The target was nitrogen regulatory protein P-II from Mycobacterium tuberculosis: MKLITAIVKPFTLDDVKTSLEDAGVLGMTVSEIQGYGRQKGHTEVYRGAEYSVDFVPKVRIEVVVDDSIVDKVVDSIVRAARTGKIGDGKVWVSPVDTIVRVRTGERGHDAL

The starting binder was an antibody Fv: VH: QITLKESGPTLVKPTQTLTLTCTFSGFVDGTTLYEASWIRQPPGKALEWLASINWKGNKFYNPSLKSRLTVTKDTSKNQVVLTMTNMDPVDTATYYCARSYFFMIIYWGQGTLVTVSS VL: DIQMTQSPSSLSTSVGDRVTITCRASQDIDDKLAWYQQKPGKAPKLLIYDADVLKSGVASRFSGSGSGTDFTFTISSLQPEDVATYFCQQYDSLPITFGQGTKLEIK

Predicted starting complex, target first:
């Protein structure tokens, strides 16, 4: 089991969601977050604005998948979220040692 | 899917106050990540930005119209309200609500024509 | 305020032709420029943002280029459904401002 985490621009979320559904991923969590990075001070700080915005609004997508489809799912997210500009975000993969469905106590693959 | 719906009067008399409401819906629209922006287009003329309100509640106004404009939001209703005082026949335009990301307009409403006449 | 000067103001050409529309900003706006298509009685539609990034779901015949003050929008092969007004928007500085538009027609 792997956790795939993606930080993407908010306006690409619908494309990412569609791409994940087409890859057979139906369960995902989405969070509103603010990111700090290369986009921060020179491209996303709006000139003429009366405030400085060091953190930029982004969306975090999290899905847990079987090891067998990790690369496919990562590729699907990257293609759907890519604009070619600074601030496109990142995707990373983490191991998941234990997963349990809260309602039933089912573990591993059966918890998906 | 993002849905934007403007509501308010289509006919206003000179000197009256215009109040327009924009109601947002959709998965992406249910977040506080975007500005809500108001833009108008007089017949046969270029678009003109009026006001925006961002995810933190900061408000931004076109300086040429600032004394006449107020923008507010109610995040519990996914609504943004524009108030424009002292309407004049030159303010006749199609008024759009929109979602923007650092003022790049991504999603537009269908617009509502507001006519200002006696 | 940043003035956006768009050229030409109107254009009449044939199906299959290459169409080029330009926007010039009165000061450096980096790549903070978008192109919109607006059909009569309809809301504008985003085609291109950050000067050269094609919005998802937009036909590949549309493209954009430029940075700084000079920007170009291109339709590589005009189709009948492309009849519309096209305009640019800068979002580098407030107030955001728009080009006056280019009305595109088919001969």
């Amino acid at each position: 089991m792997k956790l795939i985490t993606a930080i993407v621009k908010p306006f690409t979320l619908d494309d990412v969601k569609t791409s994940l559904e087409d890859a057979g991923v139906l369960g995902m969590t989405v969070s509103e977050i603010q990111g700090y990075g290369r986009q921060k001070g020179h491209t996303e700080v709006y000139r003429g604005a009366e405030y400085s915005v060091d953190f930029v609004p982004k969306v975090r997508i999290e899905v847990v998948v079987d090891d067998s489809i990790v690369d496919k799912v990562v590729d699907s997210i990257v293609r759907a979220a890519r604009t070619g500009k600074i601030g496109d975000g990142k995707v990373w993969v983490s191991p998941v040692d234990t997963i349990v469905r809260v309602r039933t106590g089912e573990r591993g693959h059966d918890a998906l | 899917q993002i849905t934007l719906k403007e509501s308010g009067p289509t006919l206003v008399k000179p000197t009256q106050t215009l109040t327009l409401t924009c109601t947002f819906s959709g998965f992406v629209d249910g977040t506080t990540l975007y500005e809500a922006s108001w833009i108008r287009q007089p017949p046969g003329k270029a678009l003109e930005w009026l006001a925006s309100i961002n995810w933190k509640g900061n408000k931004f106004y076109n300086p040429s119209l600032k004394s006449r404009l107020t923008v507010t939001k109610d995040t519990s209703k996914n609504q943004v309200v524009l108030t424009m005082t002292n309407m004049d026949p030159v303010d006749t335009a199609t008024y759009y609500c929109a979602r923007s990301y650092f003022f790049m307009i991504i999603y537009w409403g269908q617009g509502t024509l507001v006519t200002v006449s006696s | 305020d940043i003035q956006m000067t768009q050229s030409p103001s109107s254009l009449s050409t044939s199906v299959g032709d290459r169409v080029t529309i330009t926007c010039r900003a009165s000061q450096d706006i980096d790549d903070k420029l978008a192109w919109y298509q607006q059909k009569p009685g309809k809301a504008p539609k985003l085609l291109i943002y950050d000067a050269d990034v094609l919005k998802s779901g937009v036909a590949s015949r549309f493209s954009g280029s430029g940075s700084g003050t000079d920007f170009t929008f291109t339709i590589s092969s005009l189709q009948p459904e492309d009849v519309a007004t096209y305009f640019c928007q800068q979002y580098d500085s407030l107030p955001i401002t728009f080009g006056q538009g280019t009305k595109l027609e088919i001969k």

The site combined nonpolar side chains with scattered charges. Target P10, F11, L13 and P57 faced aromatic and aliphatic residues, mostly from VH, near a strand bearing target V30, S31 and E32. The target segment from E44 to Y51 met loops from both antibody chains, while target K85 lay among the aspartates of VL. Binder residues are labelled VH or VL here and numbered sequentially along each chain, without an antibody numbering scheme.

Nothing was measured at the bench: the structures and all effects on binding were computed. Each candidate was built on the best design so far, called the reference, and compared with it.

The first candidate combined VH T32S with VL L94Y. VH T32, in CDR-H1, had formed a hydrogen bond to target E32, and VL L94, in CDR-L3, had rested against target Y46. Predicted binding was essentially unchanged, and the starting design remained the reference. The serine only grazed E32, while the tyrosine lay against target G48 and A49 and made a main-chain hydrogen bond with target R47. The pair could not show whether both substitutions were neutral or one offset the other.

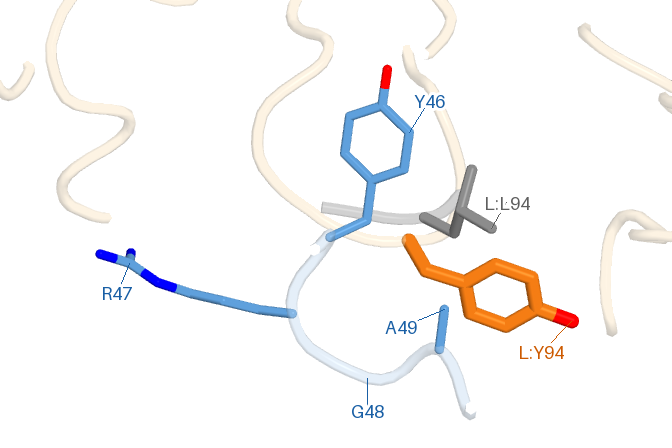
VL L94Y beside target Y46, R47, G48 and A49, with the old side chain in gray, the new one in orange and the target residues in blue. Dashes in these pictures mark polar contacts in a single prediction; the text counts only contacts that most of the models share.

VH W55F reduced the size of a CDR-H2 ring that had contacted target P57. The substitution was computed to be probably unfavorable and was dropped. Phenylalanine still reached P57 and also touched target Y51, but Y51 lost its hydrogen bond to VH N54 and its contact with VH N58. The smaller ring may have unsettled the way this loop held the target tyrosine.

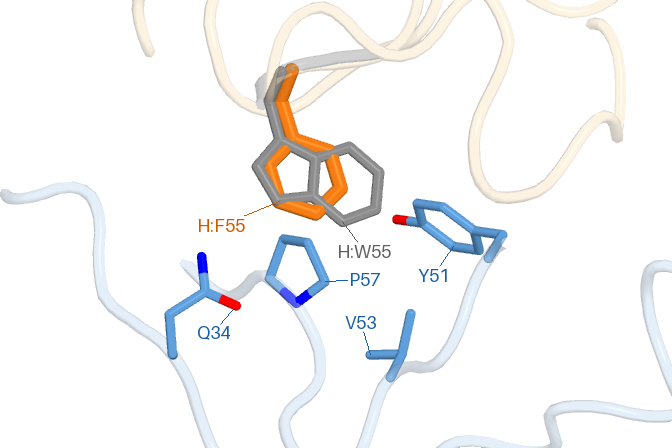
VH W55F with target Q34, Y51, V53 and P57.

In CDR-H1, VH V28F replaced a valine whose contact had been with target L13. This candidate outperformed the starting design in silico and became the reference. The phenylalanine kept L13 and extended across target V30, S31 and E32. Its broad ring probably covered a stretch of strand that valine was too short to reach.

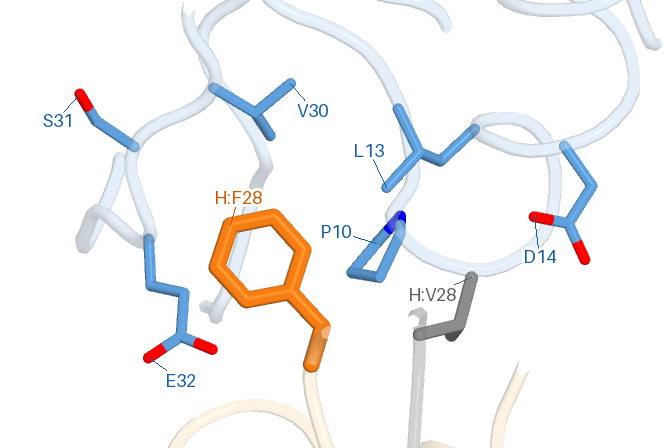
VH V28F with target L13, V30, S31, E32 and their neighbors.

VL L94Y was then tried alone, in a reference where the leucine made only glancing contact with target Y46, R47 and A49. The model found no appreciable difference in binding, so leucine stayed. The tyrosine fitted against target Y46, G48 and A49, and its backbone formed hydrogen bonds with Y46 and R47. Elsewhere VH F28 lost target L13 and VH F102 lost Y46, which may have cancelled the local gain.

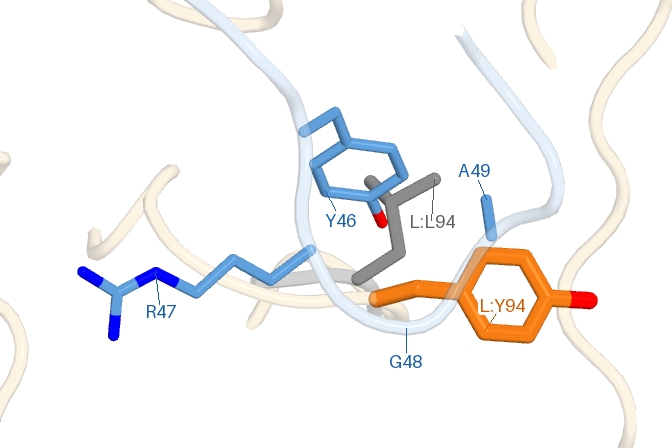
VL L94Y alongside target Y46 through A49.

VH T32M exchanged the threonine that hydrogen-bonded to target E32 for a longer side chain with no hydroxyl. It was computed to be neutral and was not retained. Methionine lay against E32 without the hydrogen bond, suggesting either that the bond contributed little or that surface contact could replace it.

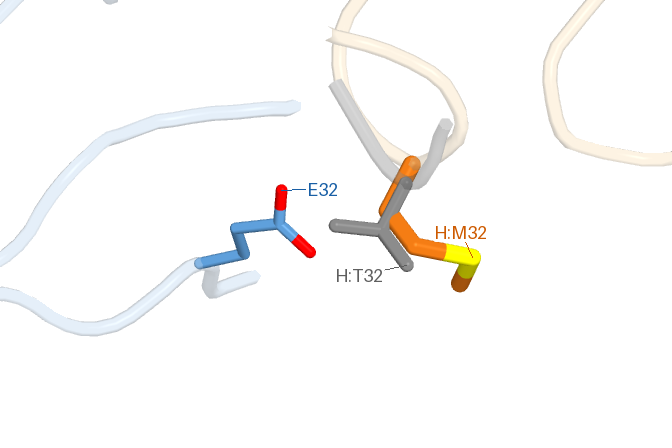
VH T32M next to target E32.

The next substitution, VH F60W, enlarged a CDR-H2 ring that had touched target A49 and Y51. Predicted binding stayed level, and the reference was kept. Tryptophan contacted target V45 and Y51, while VH F102 and F103 both lost contact with target Y46. The larger ring seemed to redistribute contacts along this segment without improving the overall fit.

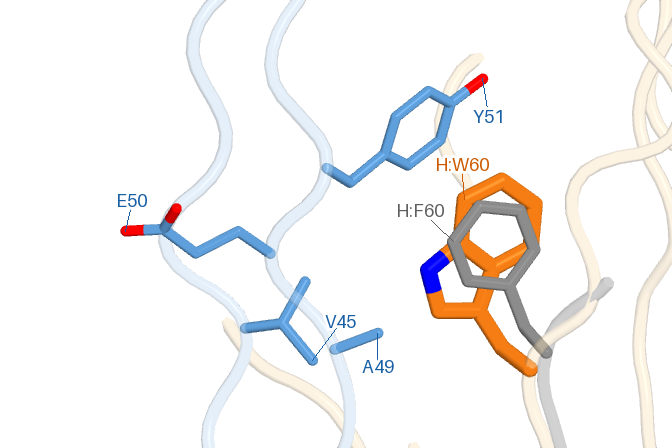
VH F60W among target V45, A49, E50 and Y51.

VH M104L altered a CDR-H3 methionine that had leaned on the ring of target F11. Predicted binding was weaker, and methionine was retained. Leucine made no consistent contact with the target. Although similarly hydrophobic, it is branched and shorter, and it probably could not follow the flexible methionine's path to F11.

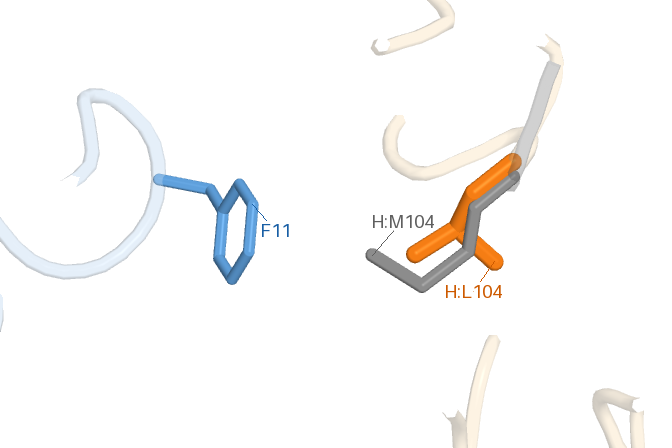
VH M104L near target F11.

Target F11 was also the partner of VH I106, which the substitution I106V shortened by one carbon. The candidate matched the reference in silico and was set aside. Valine still touched F11, so the extra carbon appeared dispensable.

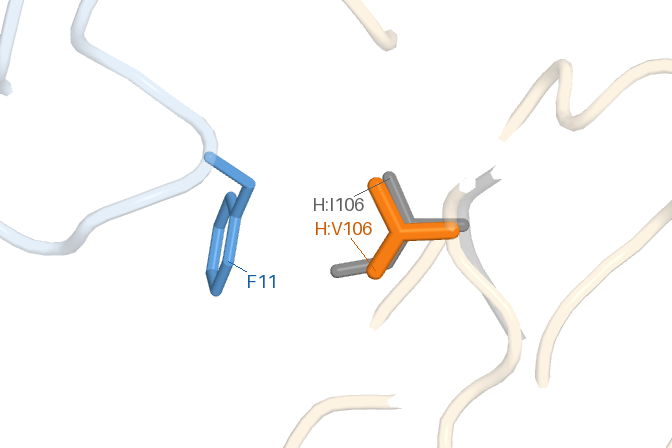
VH I106V near target F11.

VH L33R introduced a charge in CDR-H1, where leucine had nestled among target P10, E32, P57 and V59. This candidate underperformed in silico by a wide margin and was discarded. The antibody shifted on the target, and arginine lay against Q34 and P57, having lost P10, E32 and V59. No salt bridge to E32 appeared. The likely explanation was that this largely nonpolar recess could not accommodate a long, charged side chain, even with an acid nearby.

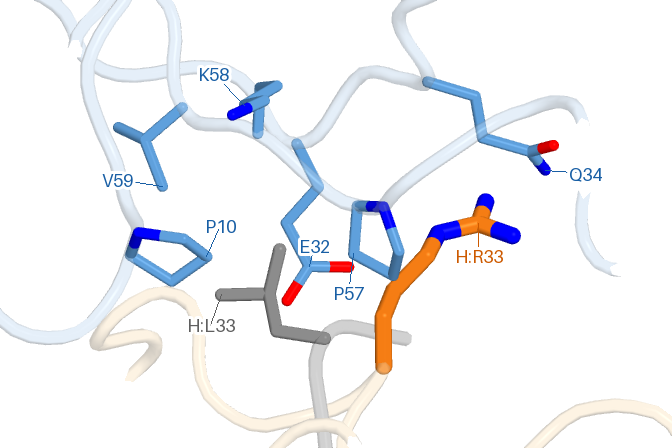
VH L33R with target P10, E32, Q34, P57, K58 and V59.

Another candidate paired the reversion VH F28V with VL D92Y. The phenylalanine had spanned target L13, V30, S31 and E32, whereas the CDR-L3 aspartate had only brushed target V45. Together the substitutions were computed to be unfavorable, and the reference stood. VH V28 reached only L13. VL Y92 contacted target E44, made a main-chain hydrogen bond with V45 and also hydrogen-bonded to target R47. Given the earlier result for VH V28F, loss of that ring was the likelier cause, although the pair did not isolate it.

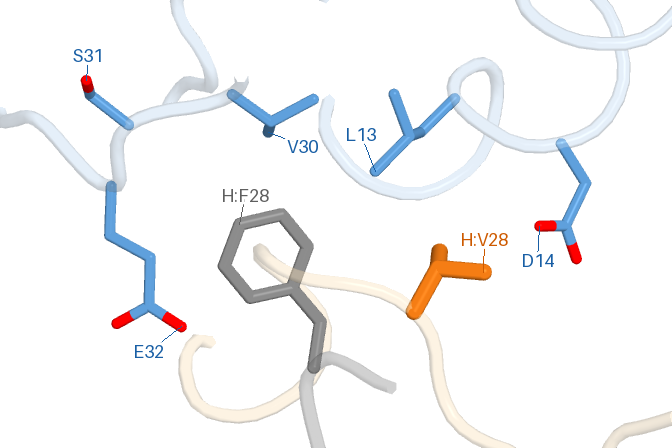
VH F28V with target L13, D14, V30, S31 and E32.

VH F28W placed a larger aromatic where phenylalanine had covered target L13 and V30 through E32. There was little change in predicted binding, and phenylalanine stayed. Tryptophan retained L13, V30 and E32 and reached target V59 in place of S31. Either ring apparently covered enough of this surface, with no benefit from further bulk.

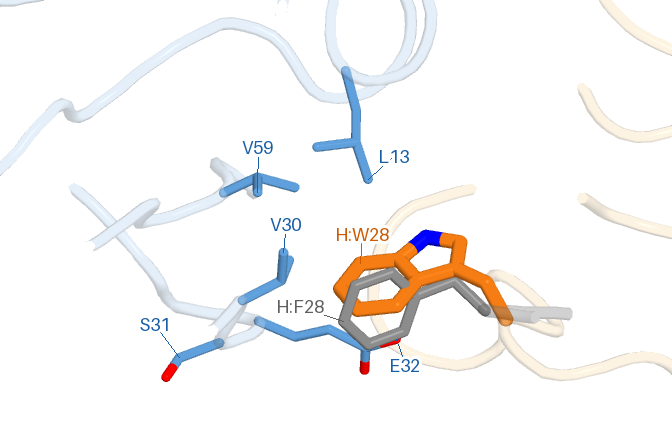
VH F28W with target L13, V30, S31, E32 and V59.

In CDR-L2, VL V53L lengthened a residue that had sat against target T83 and K85. Its computed effect was negligible, and it was not adopted. Leucine kept T83 but lost K85, and the framework residue VL Y49 lost T83. New contacts between VH and target V45 and Y46 may have compensated.

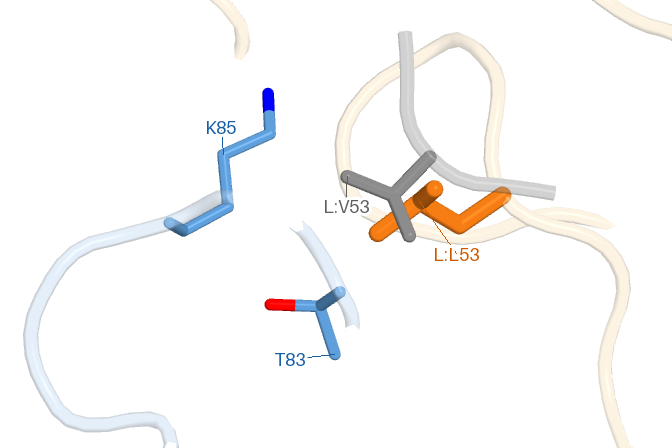
VL V53L beside target T83 and K85.

VL D92Y and L94Y were next made together. The old residues had been only loosely engaged, the aspartate with target V45 and the leucine with target Y46, R47 and A49. Predicted binding was stronger, and both tyrosines joined VH F28 in the new reference. VL Y94 lay over target G48 and A49, VL Y92 skimmed target E44 and V45, and VH F60 gained contact with Y46. Glycine and alanine leave the backbone accessible, which may have suited a flat ring. Since L94Y alone had been neutral on the same reference, the gain seemed to require D92Y. That substitution was never tried alone, however, and its sparse contacts did not explain its contribution.

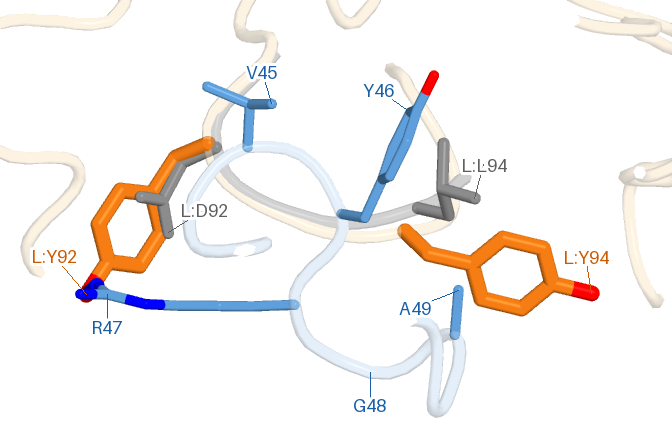
VL D92Y and L94Y along target V45 through A49.

VH W55Y put a phenol in place of the indole that had contacted target P57. The candidate performed on a par with the reference in silico, so tryptophan remained. Tyrosine left P57 for target Q34, touching it and forming a hydrogen bond. That polar interaction might explain why tyrosine was tolerated where phenylalanine probably was not, though the two were tried on different references.

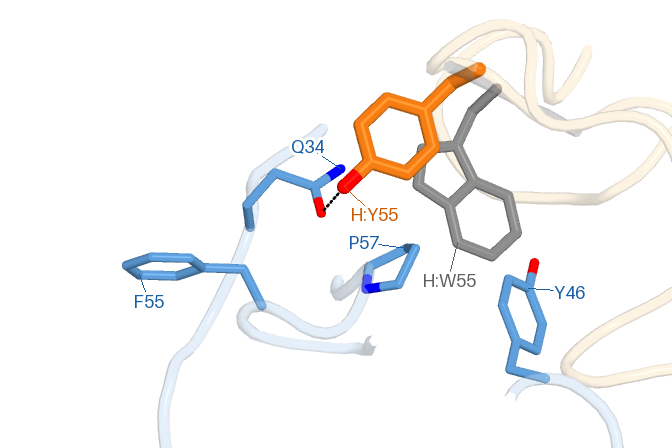
VH W55Y with target Q34, Y46, F55 and P57.

VH T32S was now made alone, removing a methyl group from the threonine that hydrogen-bonded to target E32. The substitution was computed to be favorable and was carried into the reference. Serine preserved the bond to E32. Elsewhere the backbone of VH K59 gained a hydrogen bond to target Y51, and VH Y34 lost one to the backbone of target P10. These contacts offered no clear explanation. T32S had brought no gain when paired with VL L94Y in the starting design, so its value may have depended on the substitutions adopted since.

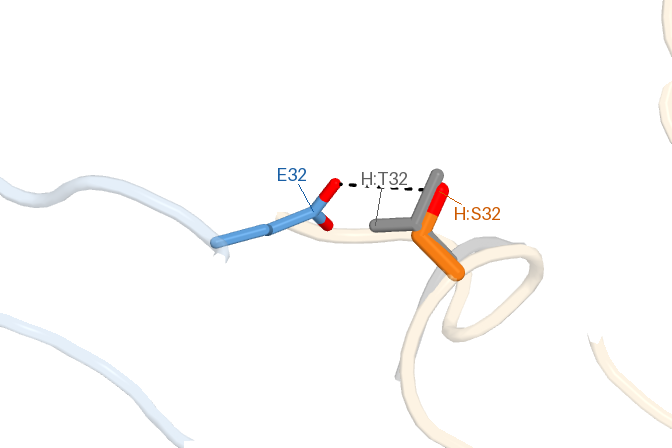
VH T32S next to target E32.

VH M104W replaced the methionine lying against target F11 with a bulky aromatic. Predicted binding held steady, and the reference did not change. Tryptophan maintained the contact with F11. Taken with the leucine result, this suggested that reaching F11 mattered more than the exact shape of the side chain.

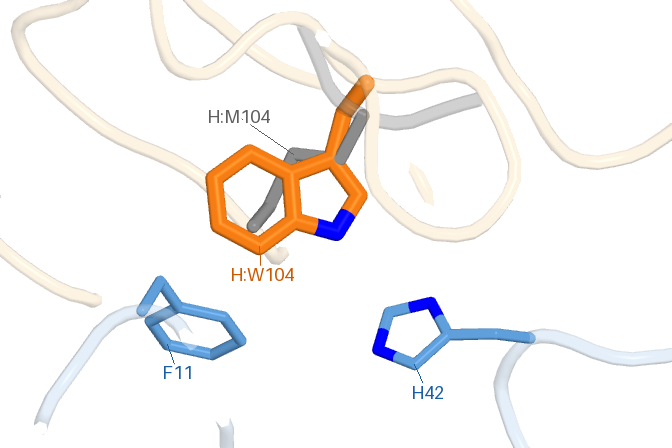
VH M104W with target F11 and H42.

VL D31Q was combined with VL Y91A. The CDR-L1 aspartate had formed a salt bridge with target K85, and the CDR-L3 tyrosine had made marginal contact with target V45. The candidate underperformed the reference in silico and was not kept. Glutamine offered K85 a neutral hydrogen bond, alanine had no persistent target contact, and the hydrogen bonds from VH S32 to target E32 and from VH E35 to target Y46 disappeared. Loss of the charge pair could have been responsible, as could removal of a ring that perhaps supported neighboring loops; the two could not be separated.

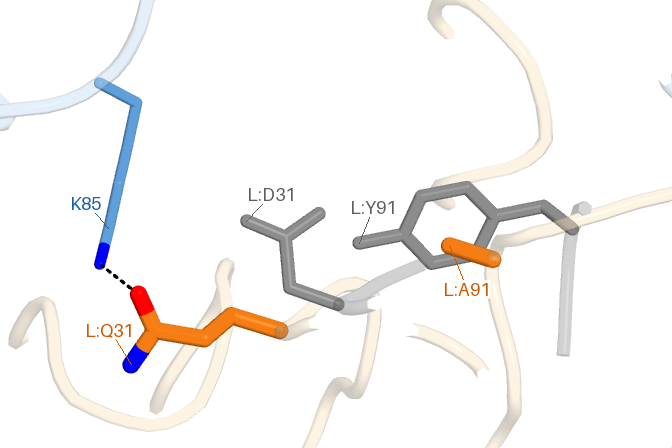
VL D31Q and Y91A, shown with target K85.

The best design overall carried VH V28F and T32S with VL D92Y and L94Y, and its predicted binding was much stronger than that of the starting Fv. Its sequence was: VH: QITLKESGPTLVKPTQTLTLTCTFSGFFDGTSLYEASWIRQPPGKALEWLASINWKGNKFYNPSLKSRLTVTKDTSKNQVVLTMTNMDPVDTATYYCARSYFFMIIYWGQGTLVTVSS VL: DIQMTQSPSSLSTSVGDRVTITCRASQDIDDKLAWYQQKPGKAPKLLIYDADVLKSGVASRFSGSGSGTDFTFTISSLQPEDVATYFCQQYYSYPITFGQGTKLEIK

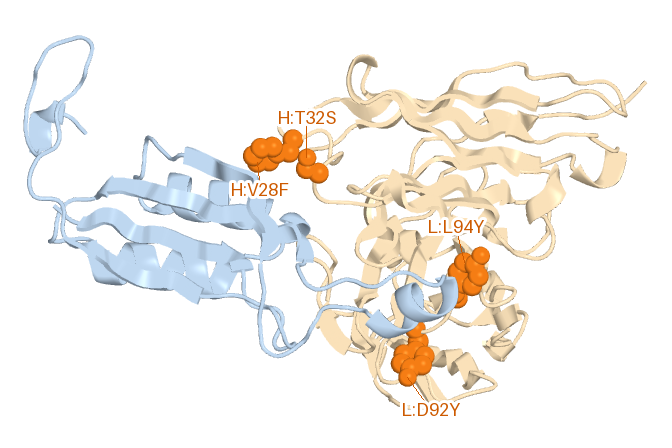
The whole final complex, with the target in pale blue, the binder in pale orange and the side chains that differ from the start as orange spheres.

In this confidently modelled interface, the nonpolar surface around target P10, F11 and P57 was covered by VH L33, Y34, W55, Y101, F102, M104 and I106, together with VL Y49. The predictions favored a nonpolar leucine at VH 33 and a side chain able to reach F11 at VH 104, either methionine or tryptophan. VH 106 accepted isoleucine or valine, and VH 55 tryptophan or tyrosine. Along the target strand from V30 to E32, they favored an aromatic ring at VH 28 and, once the other substitutions were in place, serine at VH 32.

The target segment from E44 to Y51 was met largely by aromatics, including VH F60, F102 and F103, and there the predictions favored tyrosines at VL 92 and 94 as a pair. Target K85 kept its salt bridges to VL D31 and D52. On the computed evidence, the changes to avoid were arginine at VH 33 above all, then valine at VH 28, leucine at VH 104, the joint loss of VL D31 and Y91, and probably phenylalanine at VH 55. Extra bulk was favored where it reached uncovered target surface, as in VH V28F, but enlarging rings that were already well seated brought no predicted gain.